Target, a bacterial methylated-DNA--[protein]-cysteine S-methyltransferase: MDRSFDERVWQAVAQIPPGRLATYGQIAEAIGAYGCARQVGWALRRLPLPSEVPWQRVVNAKGCISLSLSREGSDWMQRDLLIAEGIPVDAQGRLPLAEFRWSPGASCGG

Starting binder, a 67-residue minibinder: PPHYTEEQLEAFYRYRLRQFVAENGPRGVDEEEYENVEFDEEDLADLSVLYRQPEGRAEFEAWLAAQ

Structure prediction before any mutation:
């Protein structure tokens, strides 16, 4: 069965360990979809919730999440989930990405 | 390597987003996120990952030649 772009993103995100973070660009590279960081974000918006896929562990390269209500409160949920995992997120949605960034274990899929 | 203008890079990045929506549908996508957005350094860095790949560079140059 051919995996859709969304399924490839979700499967790659499922690899992120608890207490670790990946950027949208990292996920794009992991699935061989170079230059697709924004598209990864869109795939994560399409993930049916609730889900065991750890979507909360994917953040932008600036180390920020958006704390807007435009996504039915999902950005506030992301903050709460990350804090519960031991990753500090401040009131403006900033977090110490470099400290928690997941580096090993991702493969360049081909 | 040729000098690409920021305008050319931005236009190509937007083209790729349109192609993605055409291929995968608009669900979860807001038109303002690609038609009217001003792309920043992170977007350009993302695009640079693409054209460091031979196939991605070829895609960009083919698109550019068609403009």
């Amino acid at each position: 069965m051919d995996r859709s772009f969304d399924e490839r993103v979700w499967q790659a995100v499922a690899q992120i360990p608890p207490g670790r973070l990946a950027t949208y660009g990292q996920i794009a590279e992991a699935i061989g979809a170079y230059g697709c960081a924004r598209q990864v974000g869109w795939a994560l918006r399409r993930l049916p919730l609730p889900s065991e896929v750890p979507w909360q562990r994917v953040v932008n390269a600036k180390g920020c999440i958006s704390l807007s209500l435009s996504r039915e409160g999902s950005d506030w949920m992301q903050r709460d989930l990350l804090i519960a995992e031991g990753i500090p997120v401040d009131a403006q949605g900033r977090l110490p990405l470099a400290e928690f960034r997941w580096s090993p274990g991702a493969s360049c899929g081909g | 390597p040729p000098h690409y203008t920021e305008e050319q890079l931005e236009a190509f990045y937007r083209y790729r987003l349109r192609q993605f929506v055409a291929e995968n549908g608009p669900r979860g996508v807001d038109e303002e996120e690609y038609e009217n957005v001003e792309f920043d350094e992170e977007d350009l860095a993302d695009l640079s990952v693409l054209y460091r790949q031979p196939e991605g560079r070829a895609e960009f140059e083919a698109w550019l030649a068609a403009q």

The site on the target includes helical residues R38, Q39, W42, R45 and R46, with F5 nearby, and loop residues Y34 to C36 and N60 to K62. The binder meets it with three helices and their loops. All structures and binding effects here are computed, not measured, and may be mistaken. Mutations are always in the binder, and each design is compared with its parent sequence, the best so far.

## Design 1: G28W

Loop residue G28 hydrogen-bonds through its backbone to target R45. Basically, G28W pushes predicted binding sharply downward. No reliable pose emerges. The loop may need glycine's backbone freedom, or lack room for an indole.

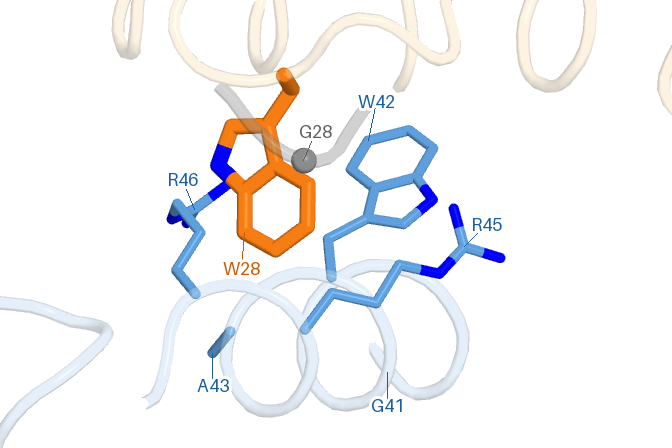
G28W laid onto the parent pose near target W42, R45 and R46, with the old side chain gray, the new one orange and target residues blue. The close-ups each come from a single predicted structure, whose polar contacts are dashed; the description keeps to bonds found in a majority of the models.

## Design 2: E33D/F39D/E42L

E33 in helix 2 hydrogen-bonds to target W42 and forms a salt bridge with target R45. Loop residue F39 rests against target R38, and E42 in helix 3 touches and hydrogen-bonds to target A61. E33D/F39D/E42L — predicted call: far worse. The complex cannot be placed with confidence. Shorter reach, a lost ring and a lost carboxylate could each contribute.

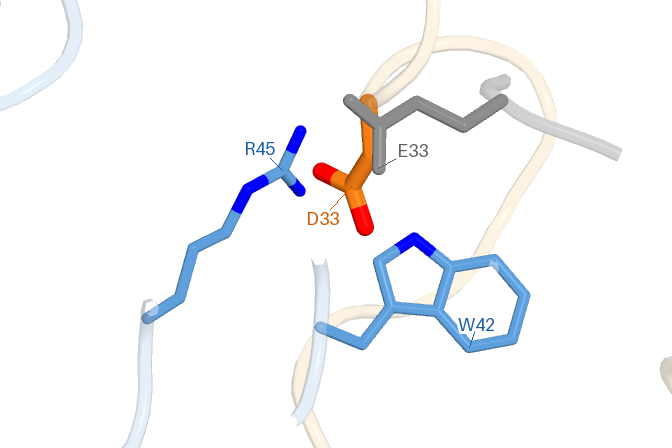
E33D laid onto the parent pose, with target W42 and R45.

## Design 3: F20D

F20 in helix 1 packs against target F5, Q39 and W42. The model says F20D greatly weakens the interface, leaving no dependable pose. A small charged group probably cannot fill this largely aromatic patch, and would be costly to bury.

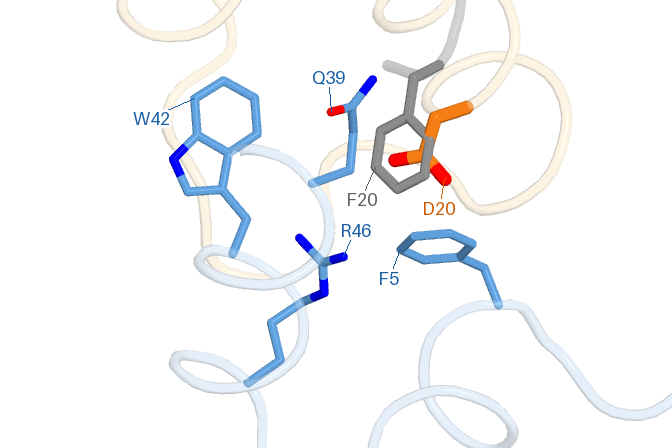
F20D with target F5, Q39, W42 and R46.

## Design 4: V21W

V21 in helix 1 lies against target W42. Logged for V21W: binder predicted to be looser than the parent sequence. W21 keeps no consistent target contact. Some contacts appear elsewhere, but binder L17 leaves target R38 and binder R27 leaves target R46. The large ring likely fits poorly and displaces its neighbours.

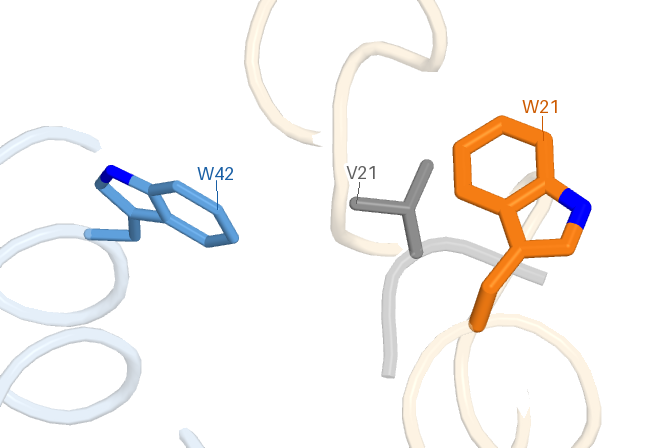
V21W with target W42.

## Design 5: R16N

R16 in helix 1 hydrogen-bonds to the backbone of target Y34 and G35. In the R16N variant, predicted recognition of the target is far poorer than in the parent sequence. No credible pose is found. Asparagine can donate hydrogen bonds, but is probably too short to reach this loop.

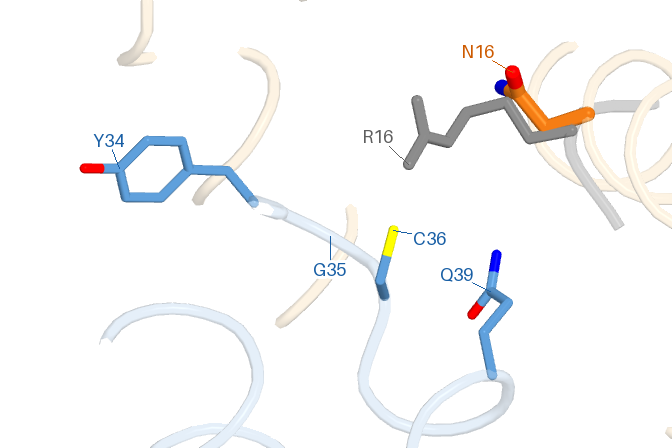
R16N laid onto the parent pose, with target Y34, G35, C36 and Q39.

## Design 6: V29M

Loop residue V29 sits against target W42. Basically, V29M pushes modelled binding downward. M29 still touches that tryptophan, but binder V21 no longer does, and binder R27 loses its backbone hydrogen bond to target R46. The longer side chain may crowd the packing around the indole.

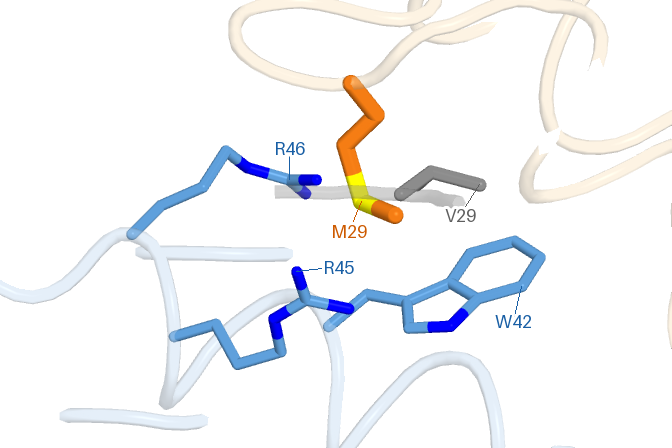
V29M with target W42, R45 and R46.

## Design 7: V37F

Loop residue V37 only grazes target R38. V37F — predicted call: better. F37 packs against that arginine, plausibly because a flat ring offers a broad surface and a cation–π partner. The gain comes despite lost polar contacts between binder E33, D40 and E42 and target W42, K62 and A61, respectively. V37F joins the parent sequence.

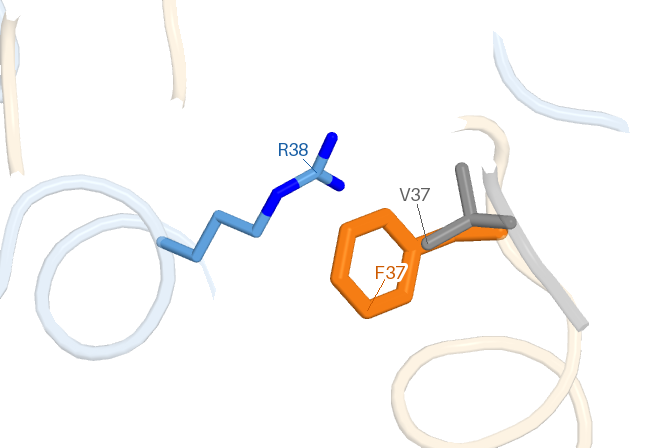
V37F with target R38.

## Design 8: L17N/F37D/D43Q

L17 in helix 1 packs against target R38, Q39 and W42. F37 covers target R38, and D43 in helix 3 forms a salt bridge with it. The model says L17N/F37D/D43Q severely weakens the interface. No trustworthy pose remains. All three mutations alter partners of the same arginine, which may explain the loss, but their effects cannot be separated.

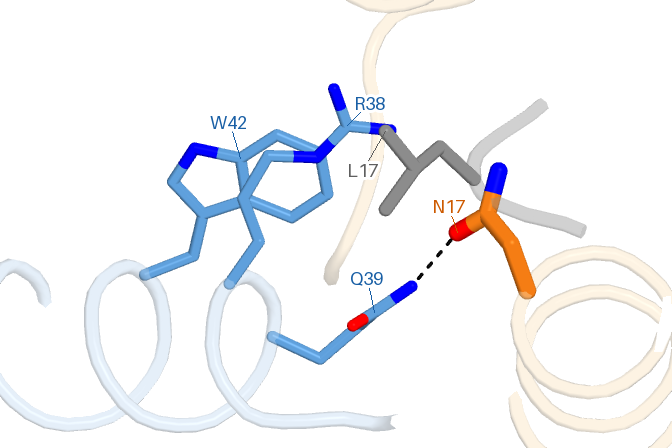
L17N with target R38, Q39 and W42.

## Design 9: E38D

Loop residue E38 makes only glancing contact with target R38. Logged for E38D: binder predicted to be on par with the parent sequence. D38 is just as peripheral and keeps the charge, so length seems to matter little here. The parent retains E38.

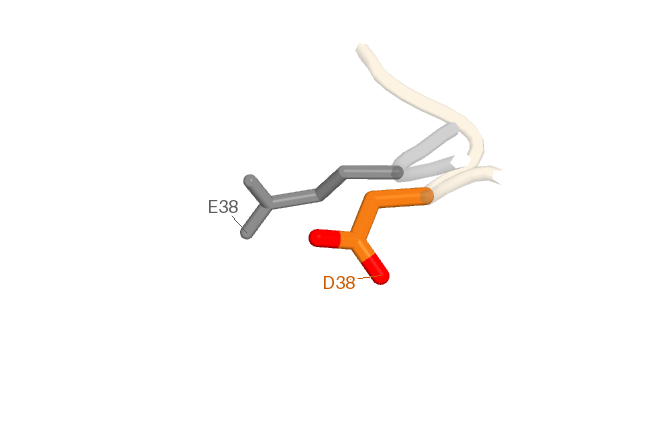
E38D, with no target residue close enough to be drawn.

## Design 10: L17I/F20L/D46E

L17 and F20 both lie against target Q39 and W42. D46 in helix 3 touches target G35 and A37 and hydrogen-bonds to the latter's backbone. In the L17I/F20L/D46E variant, predicted recognition is far poorer than in the parent sequence. The pose is unresolved. Each swap is conservative, suggesting that exact shape matters at one or more of these positions.

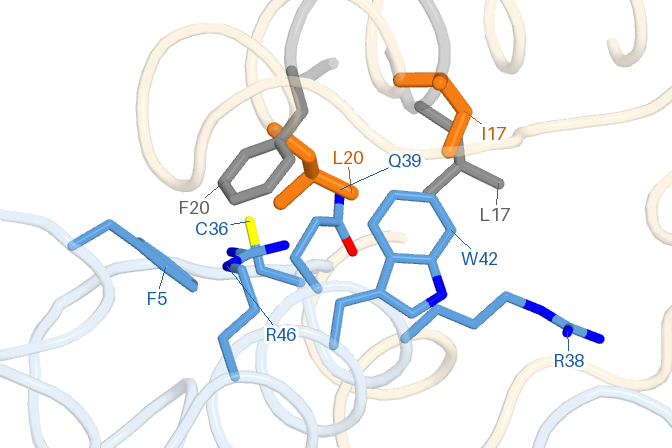
F20L and L17I laid onto the parent pose, with target F5, R38, Q39 and W42.

## Design 11: L17Q/E33N/F37L

L17 and F37 flank target R38, while E33 touches target W42 and pairs with target R45. Basically, L17Q/E33N/F37L pushes predicted binding far downward. The binder shifts: Q17 hydrogen-bonds to target G35 and Q39, L37 moves onto target W42, and N33 has no lasting contact. Binder F20 also leaves target W42. The new hydrogen bonds apparently do not repay the lost packing and charge pairing.

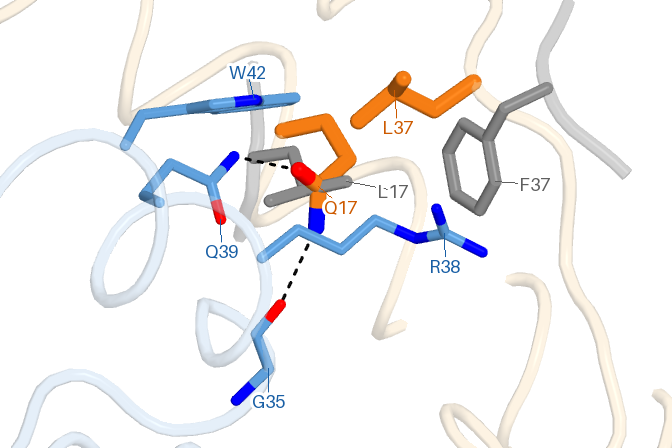
L17Q and F37L, with the old binder laid onto the new pose, near target G35, R38, Q39 and W42.

## Design 12: V29F/E31A/V49L

V29 contacts target W42, E31 in helix 2 has no regular target partner, and V49 in helix 3 packs against target E29 and Y34. V29F/E31A/V49L — predicted call: worse. Although larger, F29 and L49 merely brush their partners, and A31 stays out of contact. Binder V21 loses target W42, and binder G28 loses its bond to target R45. Crowding at position 29 would fit the V29M result, but is not isolated here.

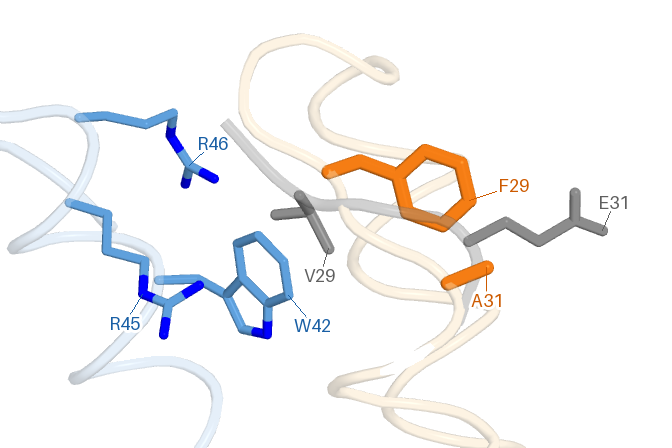
V29F and E31A with target W42, R45 and R46.

## Design 13: F20I/E41K/D46V

F20 occupies the patch by target F5 and W42, E41 in helix 3 forms a salt bridge with target K62, and D46 bonds to the backbone of target A37. The model says F20I/E41K/D46V greatly weakens the interface. No convincing pose results. Losing the ring, placing lysine near lysine and removing a hydrogen-bond acceptor are all possible causes.

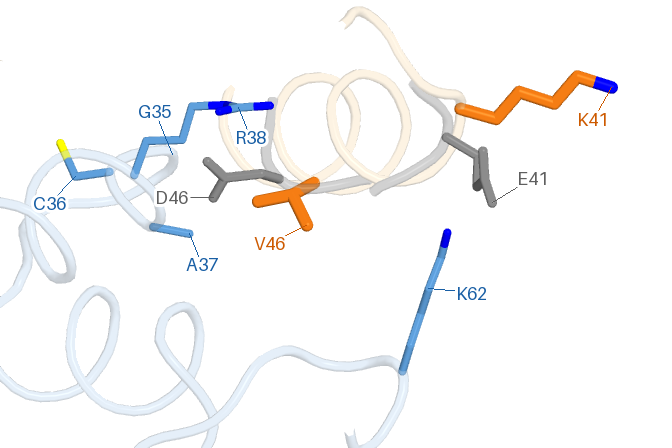
D46V and E41K laid onto the parent pose, with target G35, A37, R38 and K62.

## Design 14: N24H/V49A/Y51L

N24 in helix 1 skims target F5. In helix 3, V49 rests on target E29 and Y34, while Y51 has no persistent target contact. Logged for N24H/V49A/Y51L: binder predicted to be tighter than the parent sequence. H24 and A49 touch the target only lightly, and L51 has no steady partner. Binder E42 regains its packing and hydrogen bond with target A61. Helix 3 may settle better, but the mutated residues' own contacts do not explain the gain. All three are carried forward.

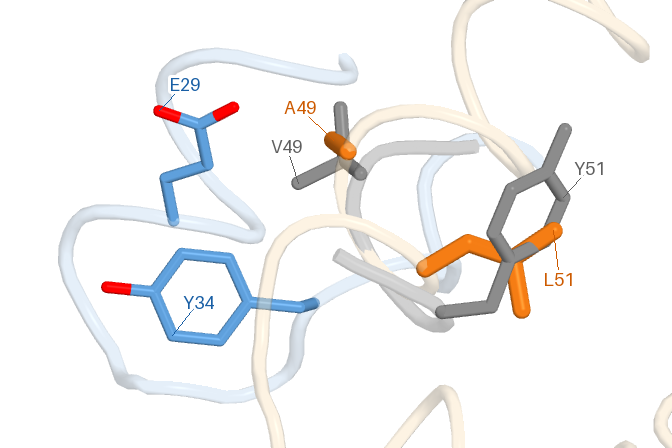
V49A and Y51L with target E29 and Y34.

## Design 15: R16Y/A49F/L50P

R16 bonds to the backbone of target Y34. In helix 3, A49 lightly touches that tyrosine and L50 packs against it. In the R16Y/A49F/L50P variant, predicted recognition is far poorer than in the parent sequence. No pose can be trusted. Proline may disrupt the helix, and the other mutations bring bulky rings to the same target loop, so no single cause stands out.

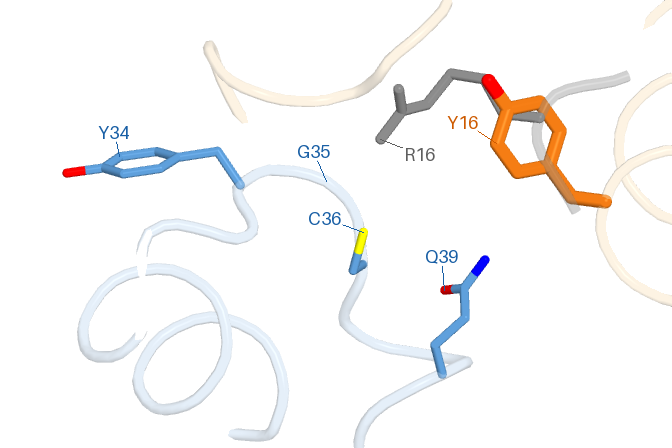
R16Y with target Y34, G35, C36 and Q39.

## Design 16: R27Y

Loop residue R27 forms a salt bridge with target D6. It also packs against the like-charged target R46 and hydrogen-bonds to it through the backbone. Basically, R27Y leaves predicted binding about where it was. Y27 keeps both the packing and the backbone bond. Losing the salt bridge may be offset by relief of charge repulsion. The parent retains R27.

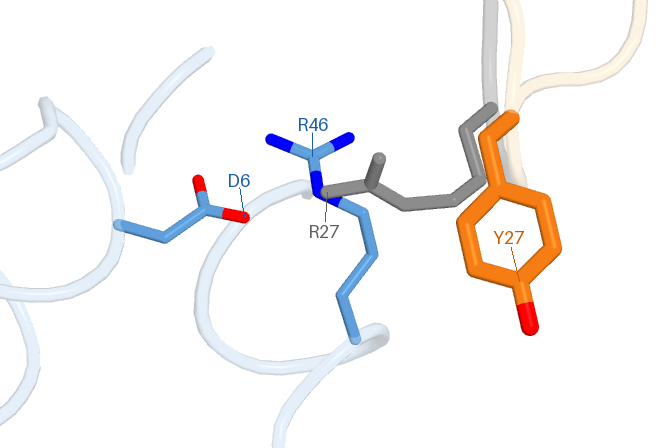
R27Y with target D6 and R46.

## Design 17: D46W

D46 nestles against target G35 and A37 and hydrogen-bonds to the backbone of target C36 and A37. D46W — predicted call: worse. W46 keeps only the packing against target A37, and binder E42 no longer packs against target A61. A small acceptor probably suits these backbone amides at the start of a target helix better than an indole does.

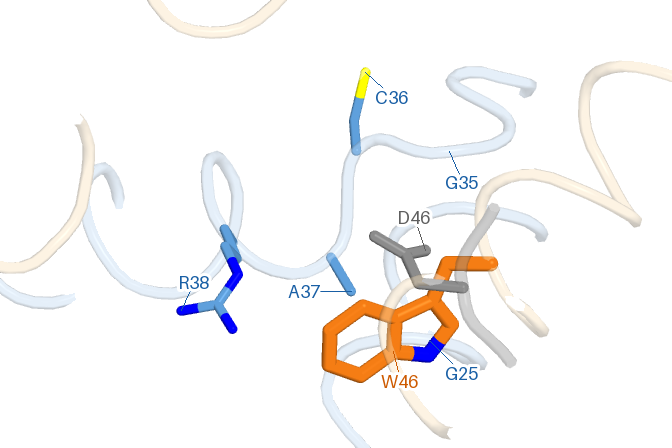
D46W with target G35, C36, A37 and R38.

## Design 18: F37E/D46Q/A49M

F37 covers target R38, D46 bonds to the backbone of target C36 and A37, and A49 just reaches target E29 and Y34. The model says F37E/D46Q/A49M greatly weakens the interface. Yet E37 packs against the arginine and adds a salt bridge, Q46 preserves the backbone bonds, and M49 remains marginal. The contacts do not explain the drop, though losing the ring at 37 or the charge at 46 may matter.

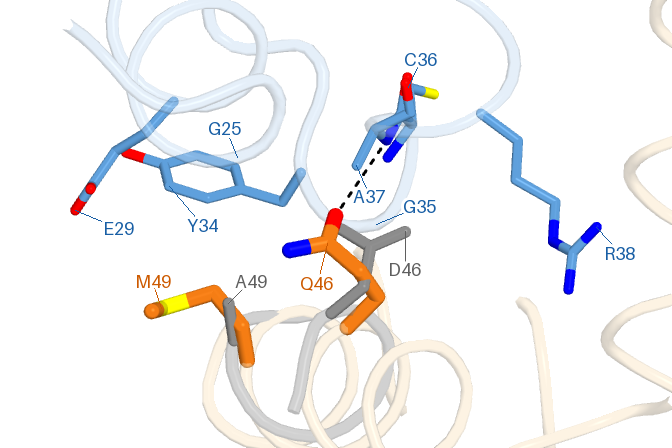
D46Q and A49M with target E29, Y34, G35, C36 and A37.

## What this target wants

The best design overall is design 14, which carries N24H/V37F/V49A/Y51L. It is predicted to bind far better than the start, with a confidently modelled interface.

Final binder: PPHYTEEQLEAFYRYRLRQFVAEHGPRGVDEEEYENFEFDEEDLADLSALLRQPEGRAEFEAWLAAQ

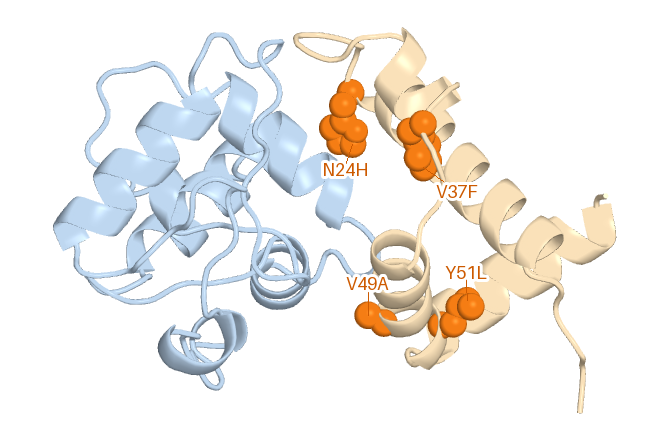
The final complex, with the target pale blue, the binder pale orange and side chains that differ from the start as orange spheres.

The predictions favor close nonpolar packing around target W42, supplied by binder L17, F20, V21, V29 and Y34. They favor keeping the ring at 20, compact side chains at 21 and 29, and glycine at 28. At target R38, they favor phenylalanine at binder position 37, the only improvement traced to a single mutation, alongside the salt bridge from binder D43.

For the backbone of target Y34 to A37, the predictions favor a long donor, binder R16, and a short acidic acceptor, binder D46. Binder E33 and E42 supply further polar contacts, to target R45 and the A61 loop, though these residues were changed only in combinations. Binder positions 27 and 38 tolerate the substitutions tried, and H24, A49 and L51 are supported only as a set.

The predictions argue against adding bulk at binder positions 21, 28, 29 or 46, putting a small charged residue at 20, or shortening 16. Designs that trade nonpolar packing for polar groups also fare poorly, even when new hydrogen bonds or salt bridges form.